# Mutating a minibinder against a bacterial lipocalin-like protein

The starting design is a 70-residue minibinder that lays its second and third helices against the strands, loops and a helical patch of a bacterial lipocalin-like domain-containing protein.

Target sequence: MKKYLLILAVLPLILFSCKDNSKAEMAEKSTINSEKDIETLEGAWKLVSYLNFGEDGSIDTIPSSETNKQIKMYSATKVMWSRSRISDSIDWFAYGDYKVKNGVLTEILDYGSKSMNEVIKDRTEFVFDVNISENEFSQTELDSAGHPILGEYYIRLE

Starting binder: SDEEKSRFQAEELLALVQKMNAEKPSPLLKRMIKVAKAYLATGSEEAKKLLKRYKFLFEQLYGPTLPPFD

The two are predicted to dock like this:
Amino acid sequence: MKKYLLILAVLPLILFSCKDNSKAEMAEKSTINSEKDIETLEGAWKLVSYLNFGEDGSIDTIPSSETNKQIKMYSATKVMWSRSRISDSIDWFAYGDYKVKNGVLTEILDYGSKSMNEVIKDRTEFVFDVNISENEFSQTELDSAGHPILGEYYIRLE
Amino acid sequence: SDEEKSRFQAEELLALVQKMNAEKPSPLLKRMIKVAKAYLATGSEEAKKLLKRYKFLFEQLYGPTLPPFD
């Protein structure tokens, strides 16, 4: 399947993450337009889909919907996200700090909804492989063996 | 004890997710089944943390809140 194979190709190619950083640097040089050529998370992003990766190589794609949608917003140093989910009465949102370094997104969550504060009691640091372009980004959580667990694919709103 | 409560919660959660996975297979449900069994067999803190993480991810993706696991 073409689309999730492309996502999988990004993940197994840790050298590609390094090359992606190099390509981002080269693309930045070759297309000098300060407002459009910055490959940065800064802005607002709409979740398009989740990719739920099985250990057997299976992939379950879950599109976002009006009943299950998420927005992420990043400033220069801060992350905020809010999830609208109609299926239950539980609020989901969080706020914290973030960094991107060598194709890795690290989020340190400070506080959020009541539900997220319970999660944060156990774990504040969330680490993802990340691939960022001008108008799209994907983040992927890996297990301890380096295999993908969950992918999130976003398009830029601002 | 807290550990006795966690084991009871893991048993209830395992029974439910096995039933759910039999009706509609899902990679996260399969991961939860695996780590719940490992936790119940060994008491591993790593398995306990992974079960909490996979439960959270499942709830984010599919909606309904699953039974508690502390």

On binder helix 2, P27 and L28 sit by target N52, while R31 pairs with target E55 and D143. On helix 3, F56 rests against target W92, M116 and V119, and L61 fits among target Y50, N52, I62 and L150. All structures here, and all verdicts on whether a mutation strengthens, weakens or maintains binding, come from computation rather than measurement.

## 1. Y54->P

Y54->P makes predicted binding much weaker than that of the starting design. The tyrosine lies against target I149, and the mutant cannot be placed reliably on the target. Proline lacks a backbone NH, so it probably distorts helix 3 as well as removing the ring.

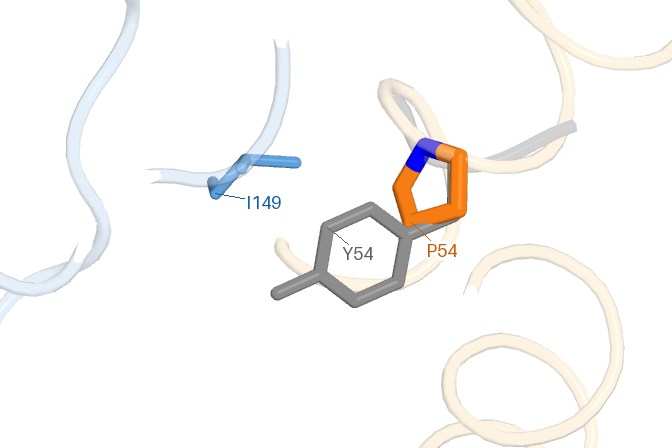
Y54->P overlaid on the earlier pose near target I149, with the old side chain gray, the new one orange and target residues blue. These views use one predicted model apiece and draw its polar contacts as dashes; only those that persist from model to model count as bonds in the text.

## 2. L61->V

With L61->V, predicted affinity is much higher, and this becomes the best design so far. Valine keeps target Y50, I62 and L150 but gives up N52, while binder L57 gains contact with target L150. The shorter side chain may let helix 3 settle more closely onto this hydrophobic patch.

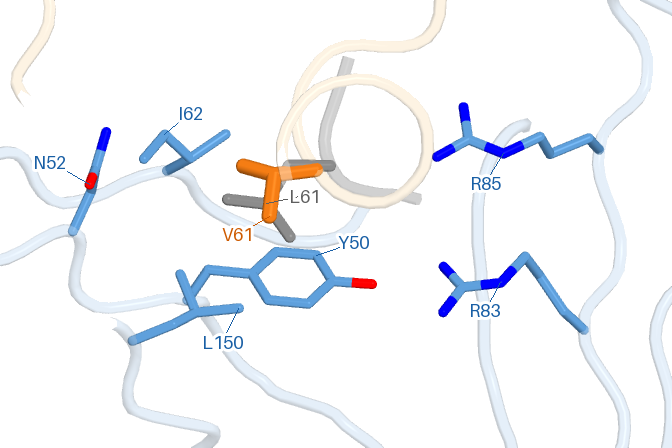
L61->V among target Y50, N52, I62 and L150.

## 3. E46->D + Y54->M

E46->D + Y54->M ranks far lower than the V61 design. Binder E46 has no lasting target contact, Y54 touches target I149, and the mutant has no dependable binding pose. Losing the ring could be responsible, as could aspartate's poor helix propensity.

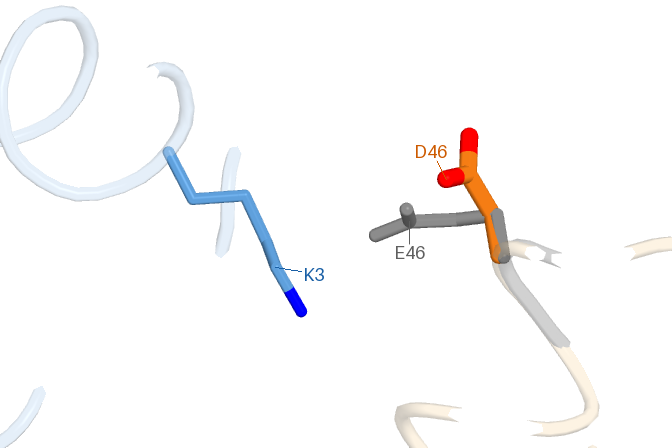
E46->D overlaid on the earlier pose, with target K3.

## 4. E46->L + V61->M

The pair E46->L + V61->M is computed to be strongly unfavorable. Binder position 46 stays out of the interface. M61 retains target Y50 and L150 but trades I62 for N52, which binder L28 stops touching. The longer methionine may crowd the site, although its effect is not isolated.

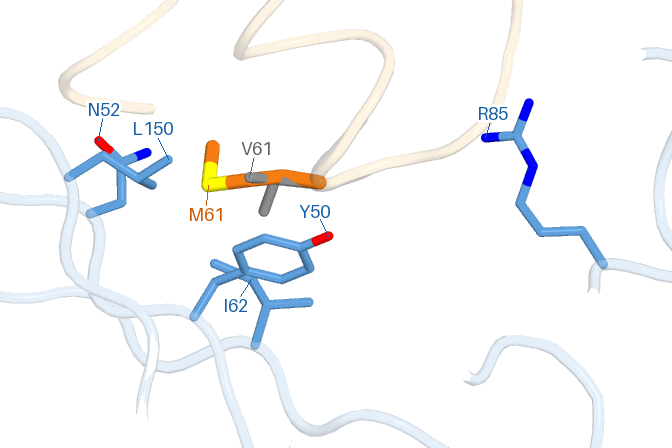
V61->M with target Y50, N52, I62 and L150.

## 5. R31->E + L57->M

Predicted binding is far weaker for R31->E + L57->M, and no trustworthy pose emerges. Binder R31 normally forms salt bridges with target E55 and D143 and hydrogen bonds to the target backbone at F53 and P148. Glutamate would likely be repelled there, though replacing L57, which leans on target L150, may contribute.

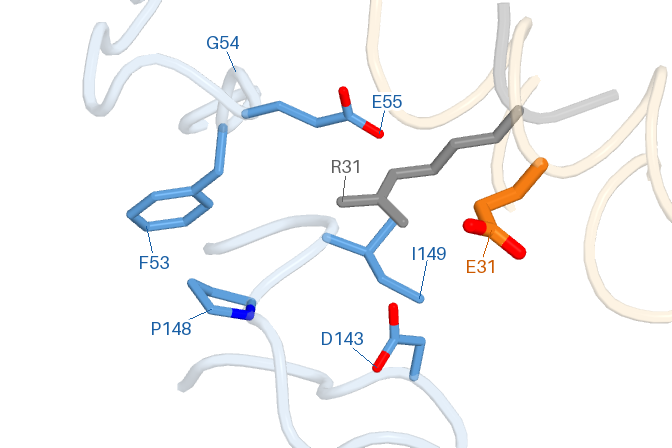
R31->E with target F53, E55, D143 and P148.

## 6. V61->W + Y62->Q

V61->W + Y62->Q lowers predicted affinity. Tryptophan keeps target Y50 and L150 and reaches L47, R83 and E152, while glutamine preserves the hydrogen bond to target N52. However, both positions lose target I62, and binder L57 leaves target L150. The large ring may gain its reach at the expense of a close fit.

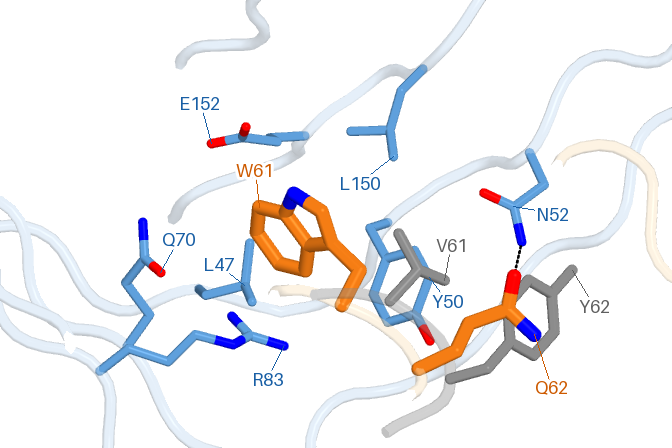
V61->W + Y62->Q with target L47, Y50, N52, R83, L150 and E152.

## 7. L28->F + L57->A

L28->F + L57->A ranks about level with the best design so far and is not carried forward. F28 reaches target I149 and L150 and makes a backbone hydrogen bond to N52, and A57 still touches target L150. Binder R31 loses its salt bridges to target E55 and D143, so gains and losses may cancel.

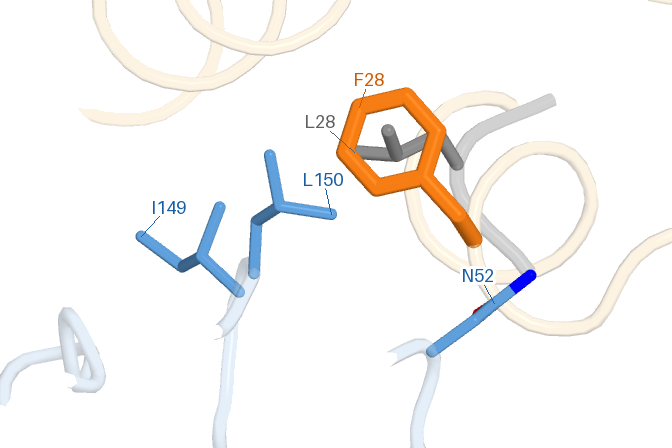
L28->F beside target N52, I149 and L150.

## 8. V61->D

For V61->D, predicted affinity is much lower, and the binder's placement becomes uncertain. Valine sits among target Y50, I62 and L150. Aspartate is similar in size, so the likely problem is the cost of burying a charge in these largely nonpolar surroundings.

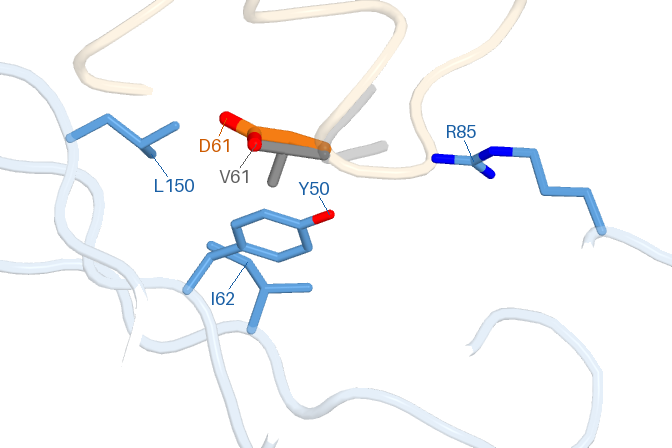
V61->D overlaid on the earlier pose, with target Y50, I62, R85 and L150.

## 9. Y54->K

Y54->K is computed to be unfavorable. In place of a ring resting on target I149, lysine hydrogen bonds to target N52 and the backbone of F53 and I149. The binder shifts, and its P27 comes away from target N52, F53 and G54. The new polar contacts apparently do not repay that loss.

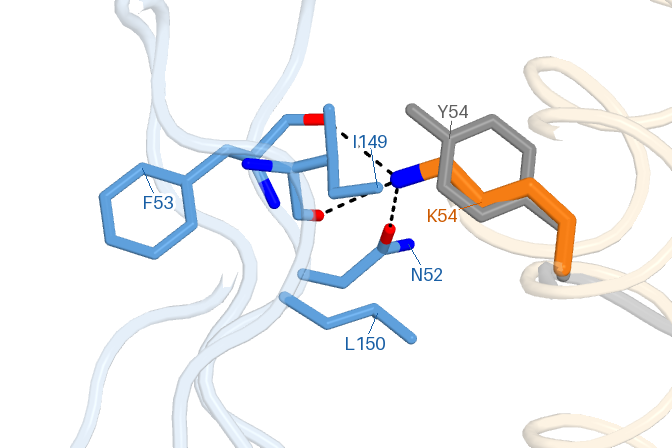
Y54->K with the old binder overlaid on the new pose, near target N52, F53 and I149.

## 10. P27->V

The P27->V mutant ranks much lower. Valine keeps proline's contacts with target N52, F53, G54 and D60 and adds a backbone hydrogen bond to D60, while binder R31 loses its salt bridge to target D143. These contacts do not explain so large a drop. Proline's rigidity may help shape the start of helix 2.

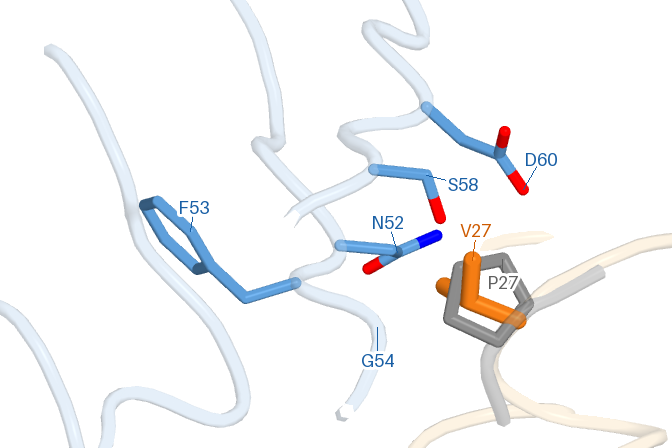
P27->V against target N52, F53, G54 and D60.

## 11. R53->E

R53->E leaves predicted binding essentially unchanged and is not kept. Arginine touches target F126 and pairs with E141, but lies near the positive target R123. Glutamate reverses the arrangement, pairing with R123 while approaching E141. Either charge thus meets both attraction and repulsion, which may explain the tie.

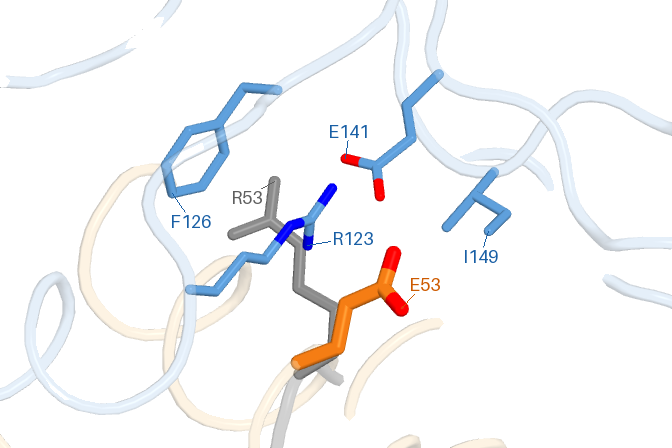
R53->E with target R123, F126 and E141.

## 12. L57->F + Y62->R

With L57->F + Y62->R, predicted affinity is far lower. F57 adds target Y50 to its L150 contact, and R62 stays against target I62 but loses the hydrogen bond to N52. Binder P27 also leaves target N52, F53 and G54, suggesting that one or both helix 3 mutations unseat helix 2.

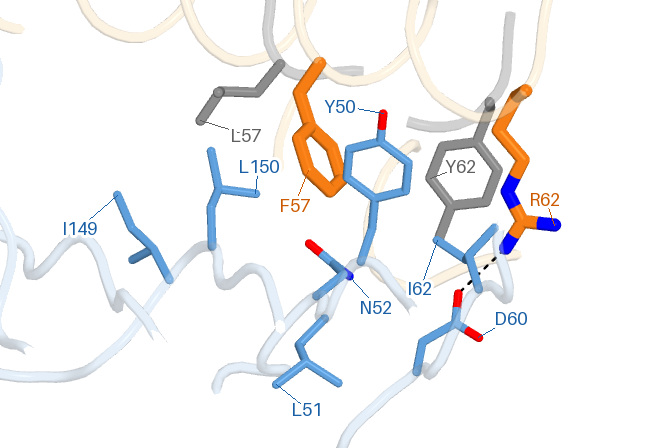
L57->F + Y62->R with target Y50, N52, I62 and L150.

## 13. F8->A + P64->V

F8->A + P64->V is computed to be favorable, and both join V61 in the best design so far. Binder position 8, in helix 1, makes no persistent target contact either way. In the loop after helix 3, V64 gains a backbone hydrogen bond to target R85. Binder S26 also bonds to target N52, while R31 loses target D143. Removing proline may free the loop to adjust, but neither mutation is tested alone.

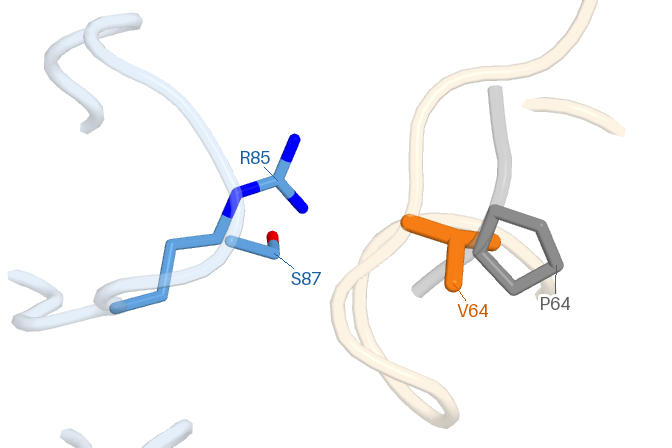
P64->V near target R85 and S87.

## 14. V61->F

Against this updated design, V61->F gives much weaker predicted binding. Phenylalanine still meets target Y50 and L150 but loses I62 and the backbone hydrogen bond to target N68. As with leucine, methionine and tryptophan, the side chain seems too large for the site.

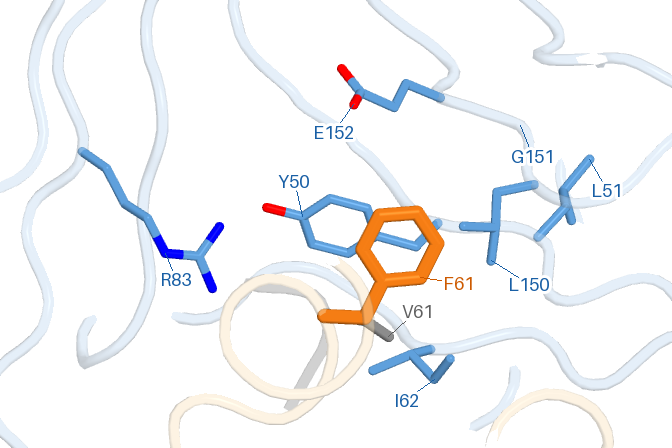
V61->F with target Y50, I62, R83 and L150.

## 15. L28->Y + V64->Q

L28->Y + V64->Q ranks far lower. Y28 keeps target N52 and adds I149, but Q64 lacks the backbone hydrogen bond to target R85. Binder S26 and P27 also lose target N52 and F53, respectively. Either mutation could account for the drop.

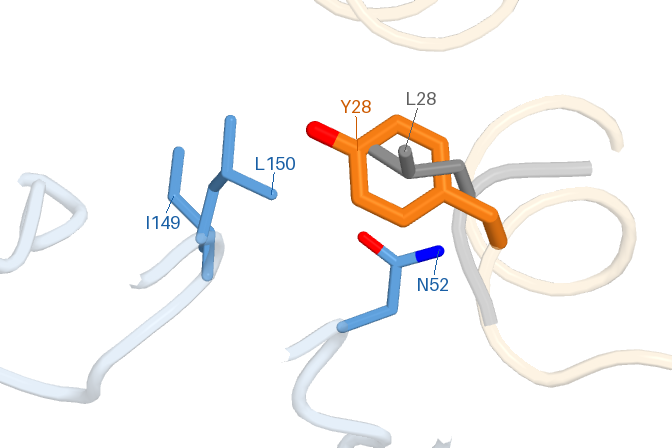
L28->Y beside target N52, I149 and L150.

## 16. L28->Q

Predicted affinity is lower with L28->Q. Glutamine exchanges leucine's contact with target N52 for a hydrogen bond to the target backbone at I149, and binder S26 loses its own bond to N52. The new bond seems a poor substitute for that local fit.

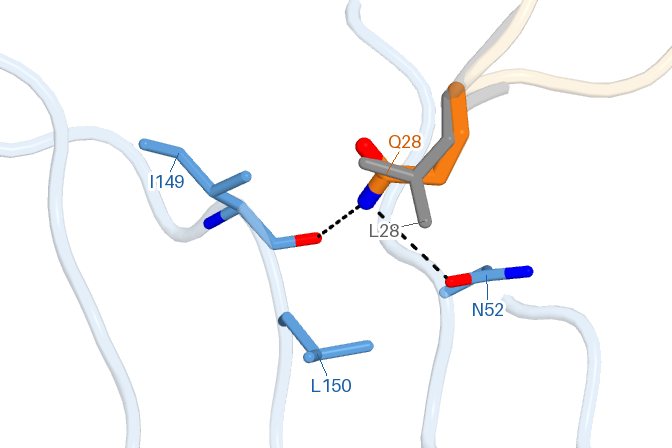
L28->Q beside target N52, I149 and L150.

## 17. L28->Y + R53->Y

Together, L28->Y + R53->Y weaken predicted binding. Y28 adds target I149 and L150, while Y53 lies against target R123, F126 and E141, replacing the E141 salt bridge with a hydrogen bond. Binder Y54 and L57 lose target I149 and L150, so Y28 may simply displace its neighbors, though the mutations are not separated.

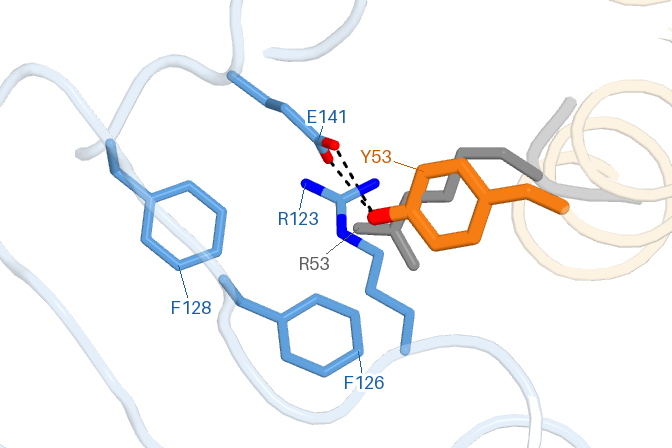
R53->Y with target R123, F126, F128 and E141.

## 18. V17->A

V17->A is computed to be roughly neutral and is not retained. Neither residue at this helix 1 position engages the target consistently. Binder Q60 loses contact with target W92, at no evident cost.

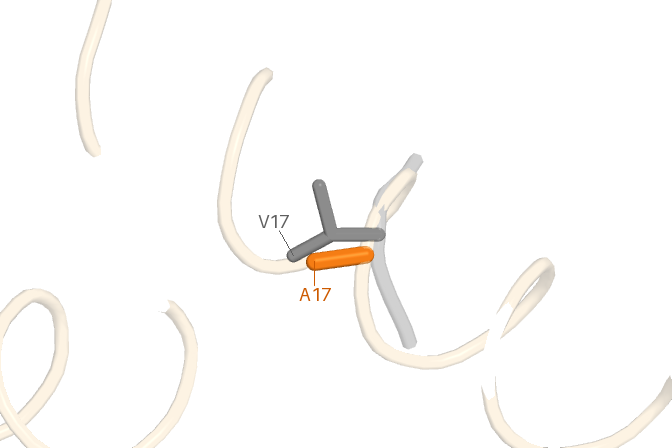
V17->A, with no target residue close enough to draw.

## The best design and what the predictions favor

The overall best is mutant 13, carrying F8->A + L61->V + P64->V, with much stronger predicted binding than the start.

Final binder: SDEEKSRAQAEELLALVQKMNAEKPSPLLKRMIKVAKAYLATGSEEAKKLLKRYKFLFEQVYGVTLPPFD

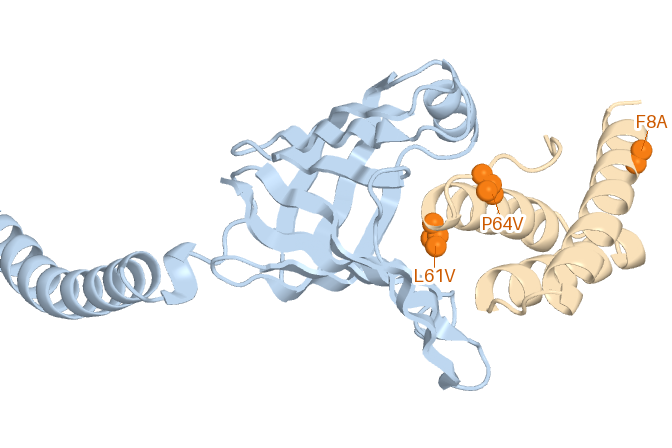
The final complex, with the target pale blue, the binder pale orange and side chains that differ from the start as orange spheres.

The predictions favor a compact hydrophobic residue at binder position 61, facing target Y50, I62 and L150. Valine ranks highest of those tried, and every mutant with a larger or charged residue there ranks lower. Nearby on helix 3, they favor keeping Y54 against target I149 and, less certainly, Y62 against target N52 and I62. Binder F56 and Q60 cover the region around target W92, but neither is varied.

On helix 2, the preferred arrangement is proline at 27 and leucine at 28 beside target N52, with arginine at 31 addressing target E55 and the nearby backbone. After helix 3, the top design uses the backbone of V64 to reach target R85. Binder position 53 accepts either charge, and position 17 tolerates alanine.

The predictions argue against proline within helix 3, probably against an acid at binder position 31, and against side chains that win new contacts by dislodging existing ones, especially along target N52 to G54.